The target was a JAB domain-containing protein from Bacillales.

Target sequence: MVQEVEARYVIRCPEDAAKTAARFIGDDDREVFFVMCLNTKNEVVAVHRCHVGALNMSVVHPREVFKVAILNNAASIIVAHQYPSGNVTPSREDVEITQRLAETGKIIGIEVLDHVIINYKAEYTSLRERGVFLE

Starting nanobody, numbered sequentially like the target: QVQLVESGGGLVQPGGSLRLSCAASGFTLSKYFSSWVRQAPGEGFEWVSSIGAAGFTRDGDSAKGRFTTSRDDAKNTLYLQMSNLQPEDTGVYYCATILGFDDADLDISWGQGTQVTVSS

Predicted structure:
């Protein structure tokens, strides 16, 4: 599900990303994976829920993520993931999908700025801050 | 068989120009998203530009104002017109096309690359 965003949310840091993603989670306590599409001014222009409910991170596919990004002419994306527990500790699968997405983004010119593990209170872990994105 | 073949690279002096070609066979380029990517010696890949199925282009920071990406649908060929080349532009240039959105992962076809060397 892609939502057009009427308010302009500007992402300057991982905390901004987490707060913005939390607004689109609402009170949903299921596992959710989000793609936030950004323009060249780091404004969120679209949000896409890749999967809701019994999400297996090994089946989140780069094609689903980048199809939305391409269709929305994104300059960059941020991905966000919520676990039902509200725990913001990244899993091994979170690291693996992050690295796959980052590699693909370098090829197609849609940079993955961060992957944030979030909860509805906007508590978060940034995988970029954890050193998951290799140069 | 799906194939992408780059050509047009070579040795050029700083300030010079080259036009790279990427000829596609086995599929119709205009149905897919394609990009130009380069790799300098000892470096990772750097995105240069992209062109969508509808023909809209995006340029990377290093390409803006100097490089133009286009597609000739009749010839099933991508082009990268490069001008005002500098030594920092030296590297192998690849075209890459995203062929699949129906797989578990992206299905990307790559060409073999063409060498561009900018040197006095």
């Amino acid at each position: 599900m892609v939502q057009e965003v009427e308010a302009r949310y500007v992402i300057r840091c991982p905390e901004d990303a987490a707060k913005t993603a939390a607004r689109f989670i609402g009170d949903d306590d299921r596992e959710v994976f989000f793609v936030m599409c950004l323009n060249t001014k780091n404004e969120v222009v679209a949000v896409h829920r890749c999967h809701v409910g019994a999400l297996n991170m090994s089946v989140v596919h780069p094609r689903e993520v980048f199809k939305v990004a391409i269709l929305n002419n994104a300059a960059s994306i941020i991905v966000a993931h919520q676990y039902p527990s509200g725990n913001v500790t990244p899993s091994r699968e979170d690291v693996e999908i992050t690295q796959r997405l980052a590699e693909t983004g370098k090829i197609i010119g849609i940079e993955v700025l961060d992957h944030v593990i979030i909860n509805y209170k906007a508590e978060y872990t940034s995988l970029r801050e954890r050193g998951v994105f290799l140069e | 068989q799906v194939q992408l073949v780059e050509s047009g690279g070579g040795l050029v002096q700083p300030g010079g120009s080259l036009r790279l070609s990427c000829a596609a066979s086995g599929f119709t380029l205009s149905k897919y998203f394609s990009s130009w990517v380069r790799q300098a010696p000892g470096e990772g890949f750097e995105w240069v530009s992209s062109i969508g199925a509808a023909g809209f282009t995006r340029d990377g920071d290093s390409a803006k104002g100097r490089f133009t990406t286009s597609r000739d649908d009749a010839k099933n060929t991508l082009y990268l017109q490069m001008s005002n080349l500098q030594p920092e532009d030296t590297g192998v240039y690849y075209c890459a096309t995203i062929l699949g959105f129906d797989d578990a992962d992206l299905d990307i076809s790559w060409g073999q690359g063409t060498q561009v060397t900018v040197s006095s």

Every structure here was modeled, so please take each effect on binding as a prediction, not a measurement.

## Round 1: positions 33 and 106

We began with p.Phe33Tyr/p.Leu106Val. The nanobody's Phe33, in CDR1, rested against target Ile70 and Ile108, while Leu106, in CDR3, lay on target Pro62, Arg63 and Thr104.

The pair was predicted to strengthen binding and became the baseline. Both positions kept their partners. Tyr33 added a hydrogen bond to the target's Ile108 backbone and Val106 reached target Phe66, although binder Ser35 lost its bond to target Ile107. Either substitution could explain the gain.

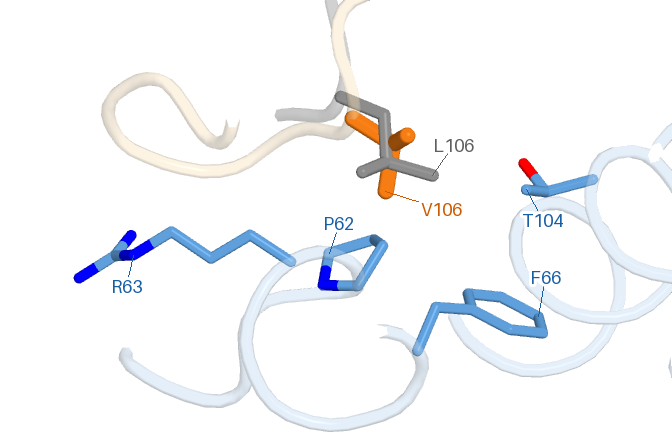
Here is p.Leu106Val beside target Pro62, Arg63, Phe66 and Thr104, with the old side chain gray, the new one orange and the target blue. Throughout, dashed lines are the polar contacts of just the one model drawn; the text goes by what most predictions agree on, which may be fewer bonds.

## Round 2: position 98

Next came p.Ile98Val, in CDR3, where the isoleucine had leaned on target Ile108.

The predicted effect was positive, and we kept it. Valine touched target Ile70 instead, and binder Arg58 settled against target Ala75. A smaller hydrophobic side chain may have let the surfaces fit more comfortably.

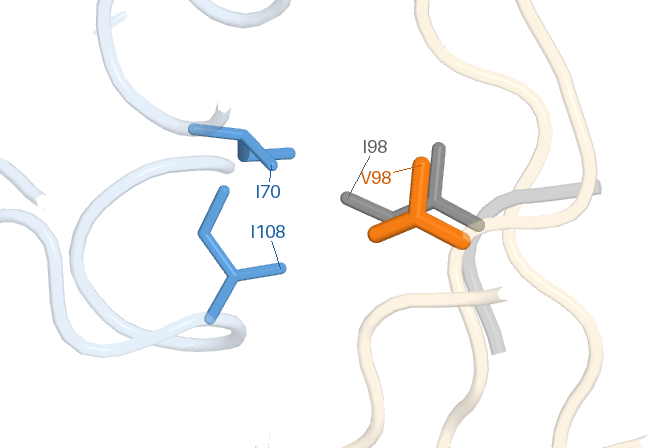
This shows p.Ile98Val with target Ile70 and Ile108.

## Round 3: position 35

In CDR1, p.Ser35Val replaced a serine that only grazed target Ile107 and Ile108.

This was predicted to stabilize the complex and joined the baseline. Val35 nestled against target Ile108 and binder Phe101 reached target Ile70, while binder Ser50 lost a hydrogen bond to the target's Ile108 backbone. A nonpolar group probably suited these isoleucines better than a hydroxyl.

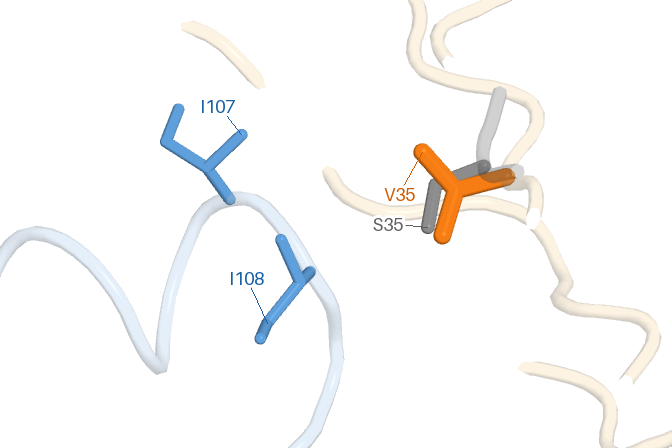
Target Ile107 and Ile108 appear beside p.Ser35Val.

## Round 4: positions 58, 105 and 108

Then we had p.Arg58Trp/p.Asp105Gln/p.Ile108Ser. Arg58, in CDR2, touched target Ala75 and hydrogen-bonded to the target's Gly109 backbone. In CDR3, Asp105 formed a salt bridge with target Arg100, and the binder's Ile108 brushed target Ile107 and Ile108.

The combination was predicted to weaken binding greatly and was dropped. No reliable pose emerged. Removing both charged side chains may have mattered, but we could not apportion blame.

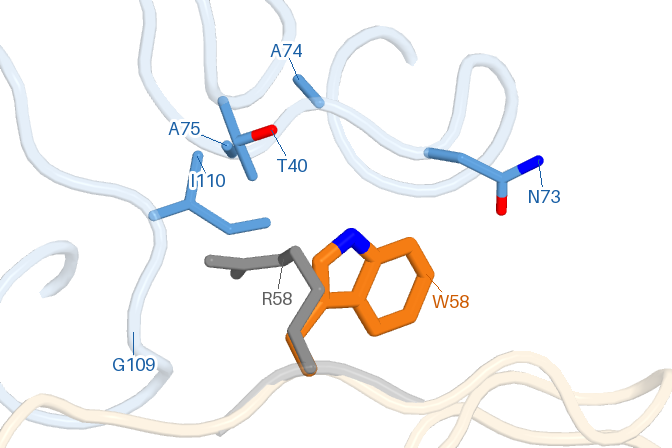
Overlaid on the earlier pose, p.Arg58Trp is shown near target Asn73, Ala75 and Gly109.

## Round 5: position 33

With p.Tyr33Glu, we changed the tyrosine that lay on target Ile70 and Ile108 and bonded to the latter's backbone.

The predicted effect was strongly negative, so tyrosine stayed. Glutamate retained only Ile70, and binder Arg58 slipped off target Ala75. A charge among hydrophobic residues probably compounded the lost contacts.

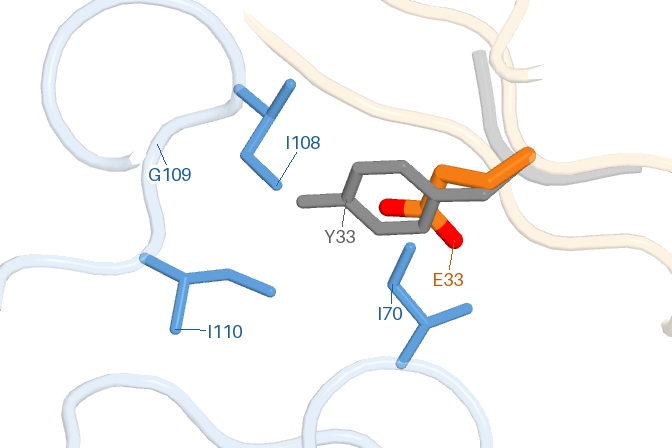
Here p.Tyr33Glu appears with target Ile70 and Ile108.

## Round 6: position 104

The CDR3 substitution p.Ala104Glu involved an alanine resting on target His61.

Predicted binding was essentially unchanged, and the baseline stood. Glutamate kept that contact and gained a salt bridge and a backbone hydrogen bond with target Arg100. Perhaps the cost of pulling charges out of water offset those gains.

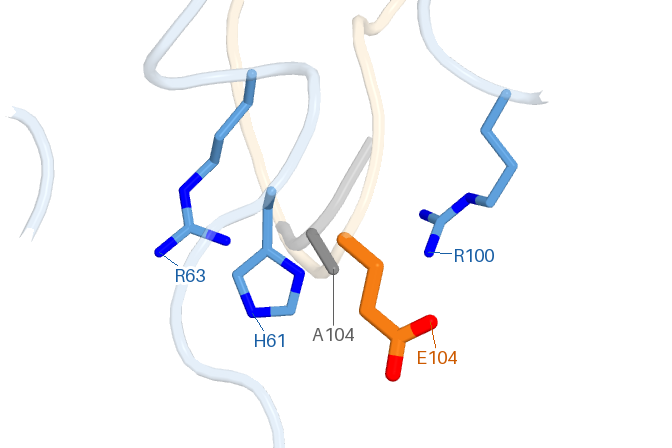
This view places p.Ala104Glu among target His61, Arg63 and Arg100.

## Round 7: position 33

For p.Tyr33Ile, we started again from tyrosine's packing on target Ile70 and Ile108 and its bond to that backbone.

Isoleucine was predicted to be very harmful and was discarded. It held only Ile70, which binder Phe101 no longer touched. Hydrophobicity alone apparently could not replace tyrosine's reach and hydroxyl.

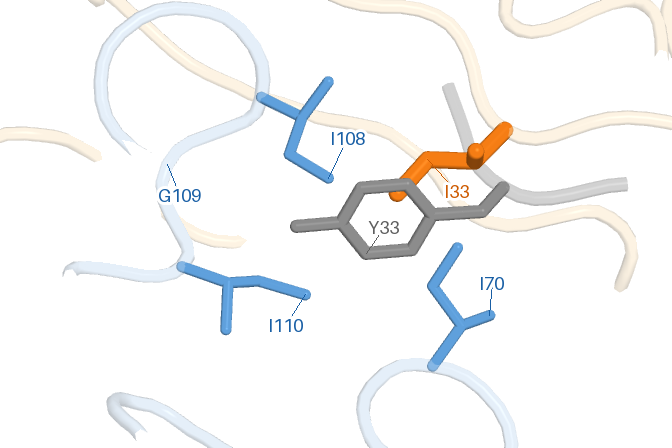
Target Ile70 and Ile108 accompany p.Tyr33Ile.

## Round 8: position 33

The substitution p.Tyr33Leu replaced the same ring, with its hold on target Ile70 and Ile108.

It was predicted to weaken binding, though less severely than isoleucine, and was not kept. Leucine also retained only Ile70, but no other contacts were lost, which may explain the milder penalty.

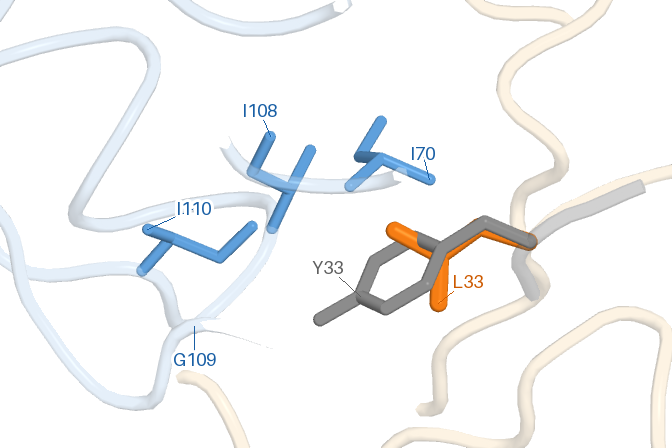
Here is p.Tyr33Leu near target Ile70 and Ile108.

## Round 9: position 101

Back in CDR3, p.Phe101Leu changed a ring spread across target Arg63, Phe66, Lys67 and Ile70.

This was predicted to be harmless, though no improvement, so phenylalanine remained. Leucine merely skimmed Arg63. The contacts did not explain why losing that packing cost so little.

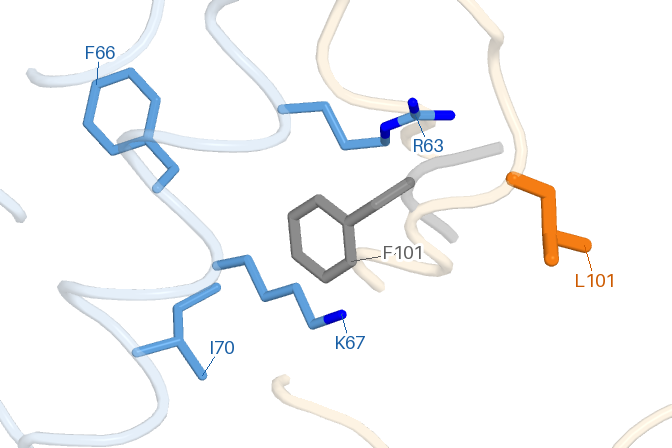
This shows p.Phe101Leu with target Arg63, Phe66, Lys67 and Ile70.

## Round 10: position 33

Next, p.Tyr33Ala removed the ring and hydroxyl that engaged target Ile70 and Ile108.

The complex was predicted to be strongly destabilized, and we retained tyrosine. Alanine scarcely reached Ile70, and binder Phe101 lost target Phe66. A methyl group was probably too small to cover this patch.

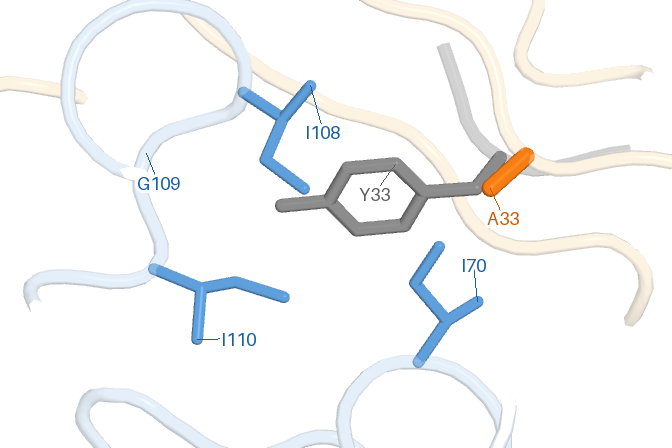
We see p.Tyr33Ala alongside target Ile70 and Ile108.

## Round 11: position 98

In p.Val98Lys, lysine replaced the CDR3 valine that sat against target Ile70.

Predicted binding weakened sharply, and valine stayed. The model could not place this variant with confidence. A long, positively charged side chain likely fitted poorly in a hydrophobic spot near target Arg63 and Lys67.

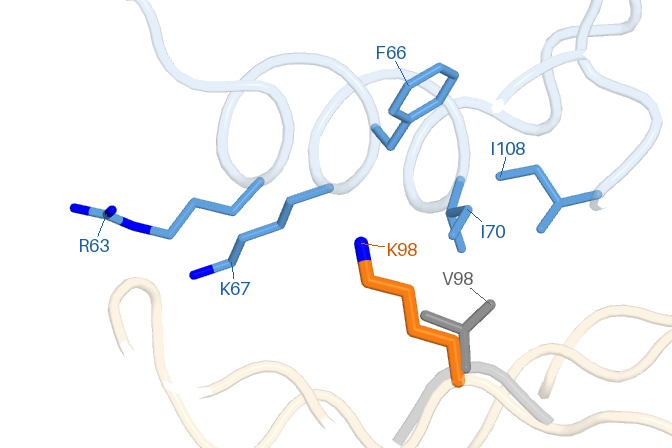
Laid onto the earlier pose, p.Val98Lys appears with target Arg63, Phe66, Lys67, Ile70 and Ile108.

## Round 12: positions 56, 100 and 101

Now consider p.Phe56Tyr/p.Gly100Trp/p.Phe101Gln. Phe56, in CDR2, grazed target Asn73. In CDR3, Gly100 had no consistent partner, while Phe101 covered target Arg63, Phe66, Lys67 and Ile70.

Together they were predicted to be helpful and formed the new baseline. Tyr56 packed against Asn73. Trp100 took over Phe101's patch, and Gln101 only brushed Arg63. Binder Trp100, Asp102 and Ala104 all gained backbone hydrogen bonds to Arg63. The loop may have seated better, although no single substitution could be credited.

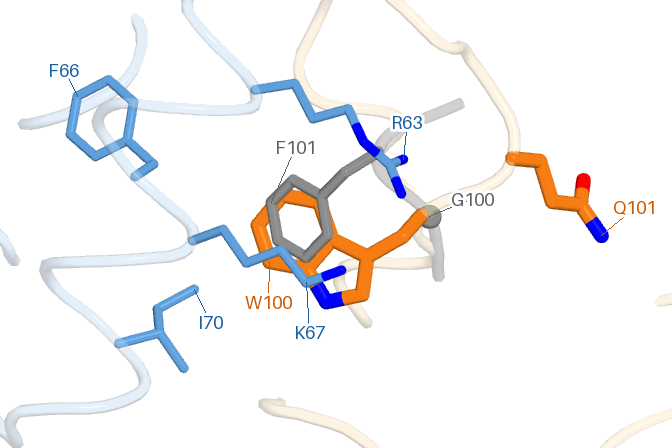
With the old binder laid onto the new pose, p.Gly100Trp/p.Phe101Gln is shown against target Arg63, Phe66, Lys67 and Ile70.

## Round 13: positions 33 and 100

The pair p.Tyr33Phe/p.Trp100Gly restored two starting residues. Tyr33 had engaged target Ile70 and Ile108, and Trp100 had covered target Arg63, Phe66, Lys67 and Ile70.

The predicted effect was heavily negative, so the baseline held. Phe33 kept only Ile70, and Gly100 hardly touched Arg63. With glutamine at 101, neither loop position offered a ring to that helix, which may have added to the loss of tyrosine's hydrogen bond.

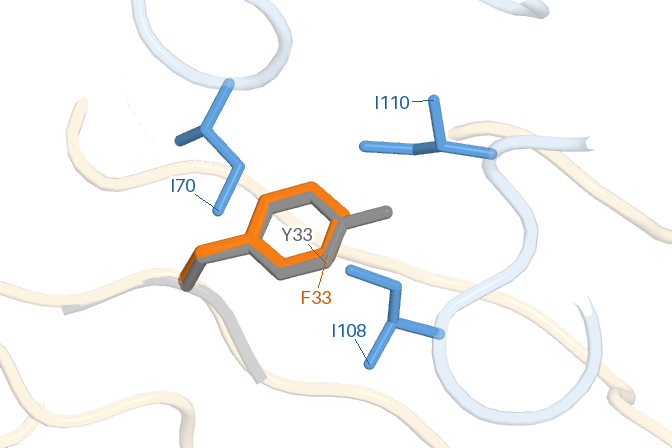
Here p.Tyr33Phe is drawn with target Ile70, Ile108 and Ile110.

## Round 14: position 103

With p.Asp103Glu, we lengthened a CDR3 residue in only glancing contact with target His61 and Arg63.

The predicted effect was neutral, and aspartate remained. Glutamate was equally peripheral and carried the same charge, so presumably little changed.

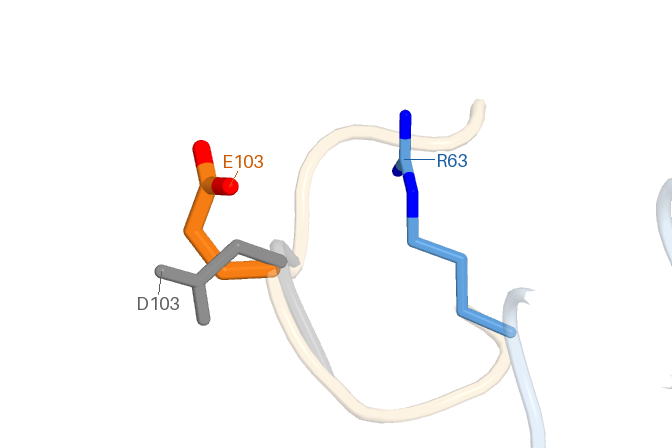
Target Arg63 is shown beside p.Asp103Glu.

## Round 15: positions 33, 58 and 105

Then came p.Tyr33Gly/p.Arg58Leu/p.Asp105Tyr. These binder residues had bonded to the target's Ile108 backbone, Gly109 backbone and Arg100 side chain, respectively.

The set was predicted to destabilize the complex severely and was rejected. Its pose was uncertain. Removing several polar anchors together was a plausible cause, but their shares could not be separated.

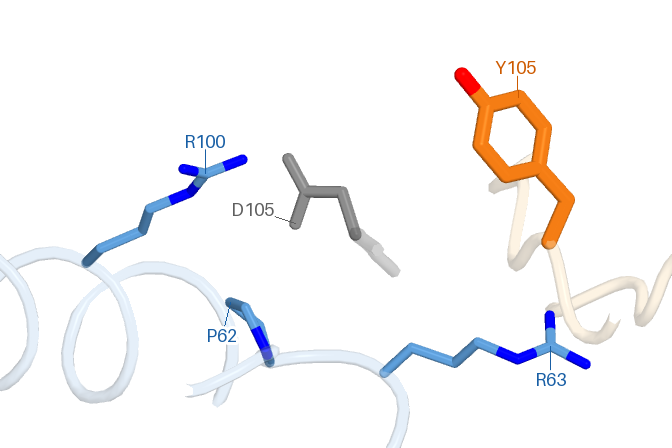
Superimposed on the earlier pose, p.Asp105Tyr appears near target Pro62, Arg63 and Arg100.

## Round 16: positions 50, 100 and 104

In p.Ser50Asp/p.Trp100Tyr/p.Ala104Pro, the original CDR2 serine lightly touched target Ile108. Trp100 covered the target helix from Arg63 to Ile70, and Ala104 met target His61 and bonded backbone to backbone with Arg63.

This was predicted to be highly harmful, and nothing carried forward. No dependable pose was found. Aspartate may have buried a charge, tyrosine offered a smaller ring, and proline lacks a backbone hydrogen to donate; any could have contributed.

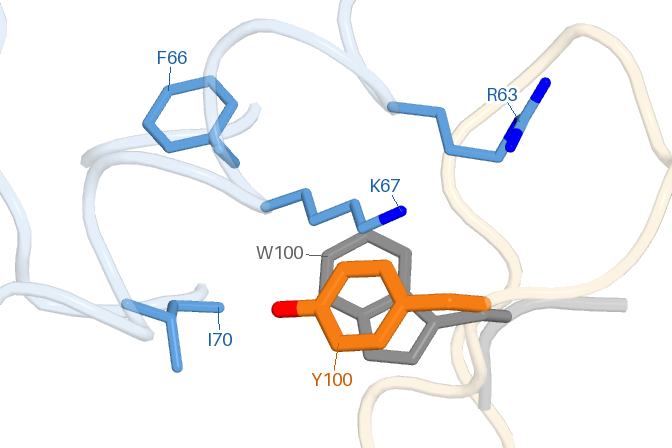
This shows p.Trp100Tyr with target Arg63, Phe66, Lys67 and Ile70.

## Round 17: position 102

The CDR3 substitution p.Asp102Asn neutralized a residue with a backbone hydrogen bond to target Arg63.

Predicted binding stayed about level, as did our choice of baseline. Asparagine preserved the bond, suggesting that the charge mattered little.

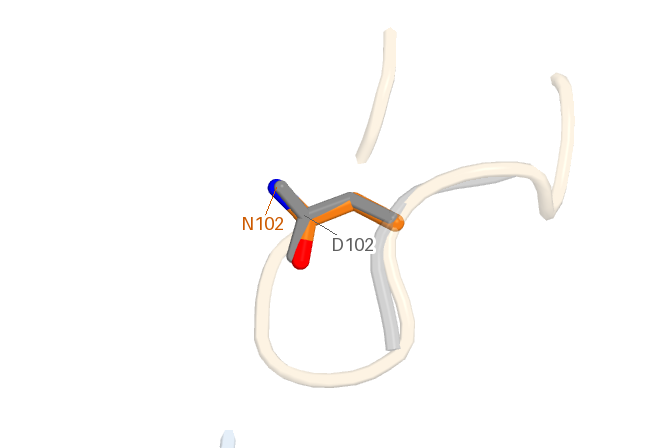
Here is p.Asp102Asn, with no target residue close enough to draw.

## Round 18: position 58

In CDR2, p.Arg58Met replaced the arginine that lay on target Ala75 and bonded to the target's Gly109 backbone.

Methionine was predicted to weaken binding and was set aside. It only skimmed target Asn73, Ala74, Ala75 and Gly109, probably because it could not supply arginine's anchoring hydrogen bond.

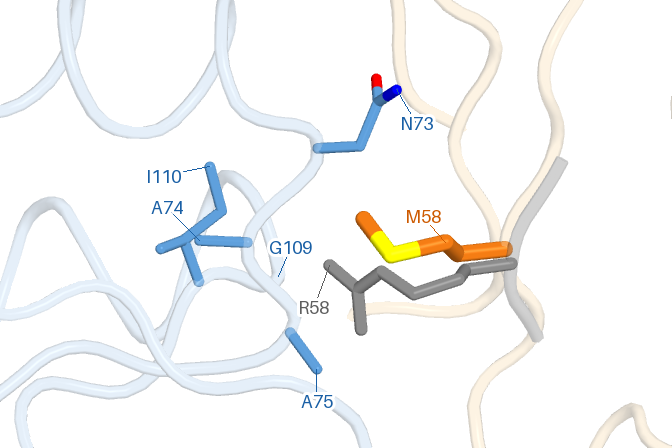
We see p.Arg58Met among target Asn73, Ala74, Ala75 and Gly109.

## What the predictions favored

The best design was the round 12 baseline, carrying p.Phe33Tyr/p.Ser35Val/p.Phe56Tyr/p.Ile98Val/p.Gly100Trp/p.Phe101Gln/p.Leu106Val. It had a confidently modeled interface and was predicted to bind far better than the start.

Final sequence: QVQLVESGGGLVQPGGSLRLSCAASGFTLSKYYSVWVRQAPGEGFEWVSSIGAAGYTRDGDSAKGRFTTSRDDAKNTLYLQMSNLQPEDTGVYYCATVLWQDDADVDISWGQGTQVTVSS

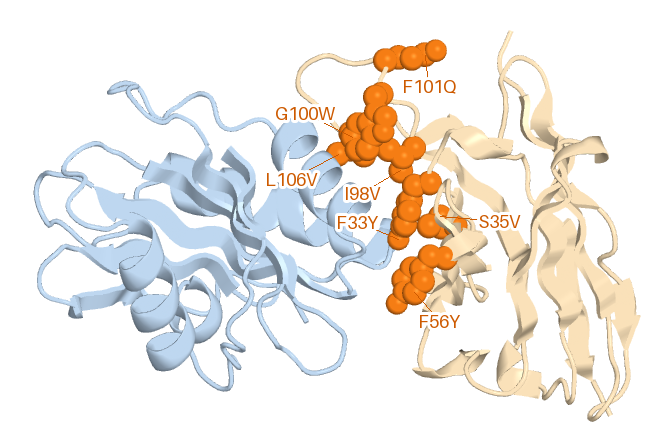
The whole final complex shows the target in pale blue, the binder in pale orange and the changed side chains as orange spheres.

So what did this target want? The predictions favored hydrophobic cover over its Ile70, Ile107 and Ile108. On the binder, that meant tyrosine at 33, combining a ring with a hydrogen bond, and compact valines at 35 and 98, alongside framework Val37, Trp47 and Trp110. The best design also laid Trp100 and Val106 along the target's Arg63 helix and Tyr56 against its Asn73, though none was tested alone.

Among polar contacts, the predictions favored keeping binder Arg58 on the target's Gly109 backbone. CDR3's backbone bonds to target Arg63 and the salt bridge from binder Asp105 to target Arg100 also looked worth preserving, on less direct evidence. Binder positions 101 to 104 tolerated some substitutions. The things to avoid were shrinking Tyr33 and putting a charge at 33 or 98.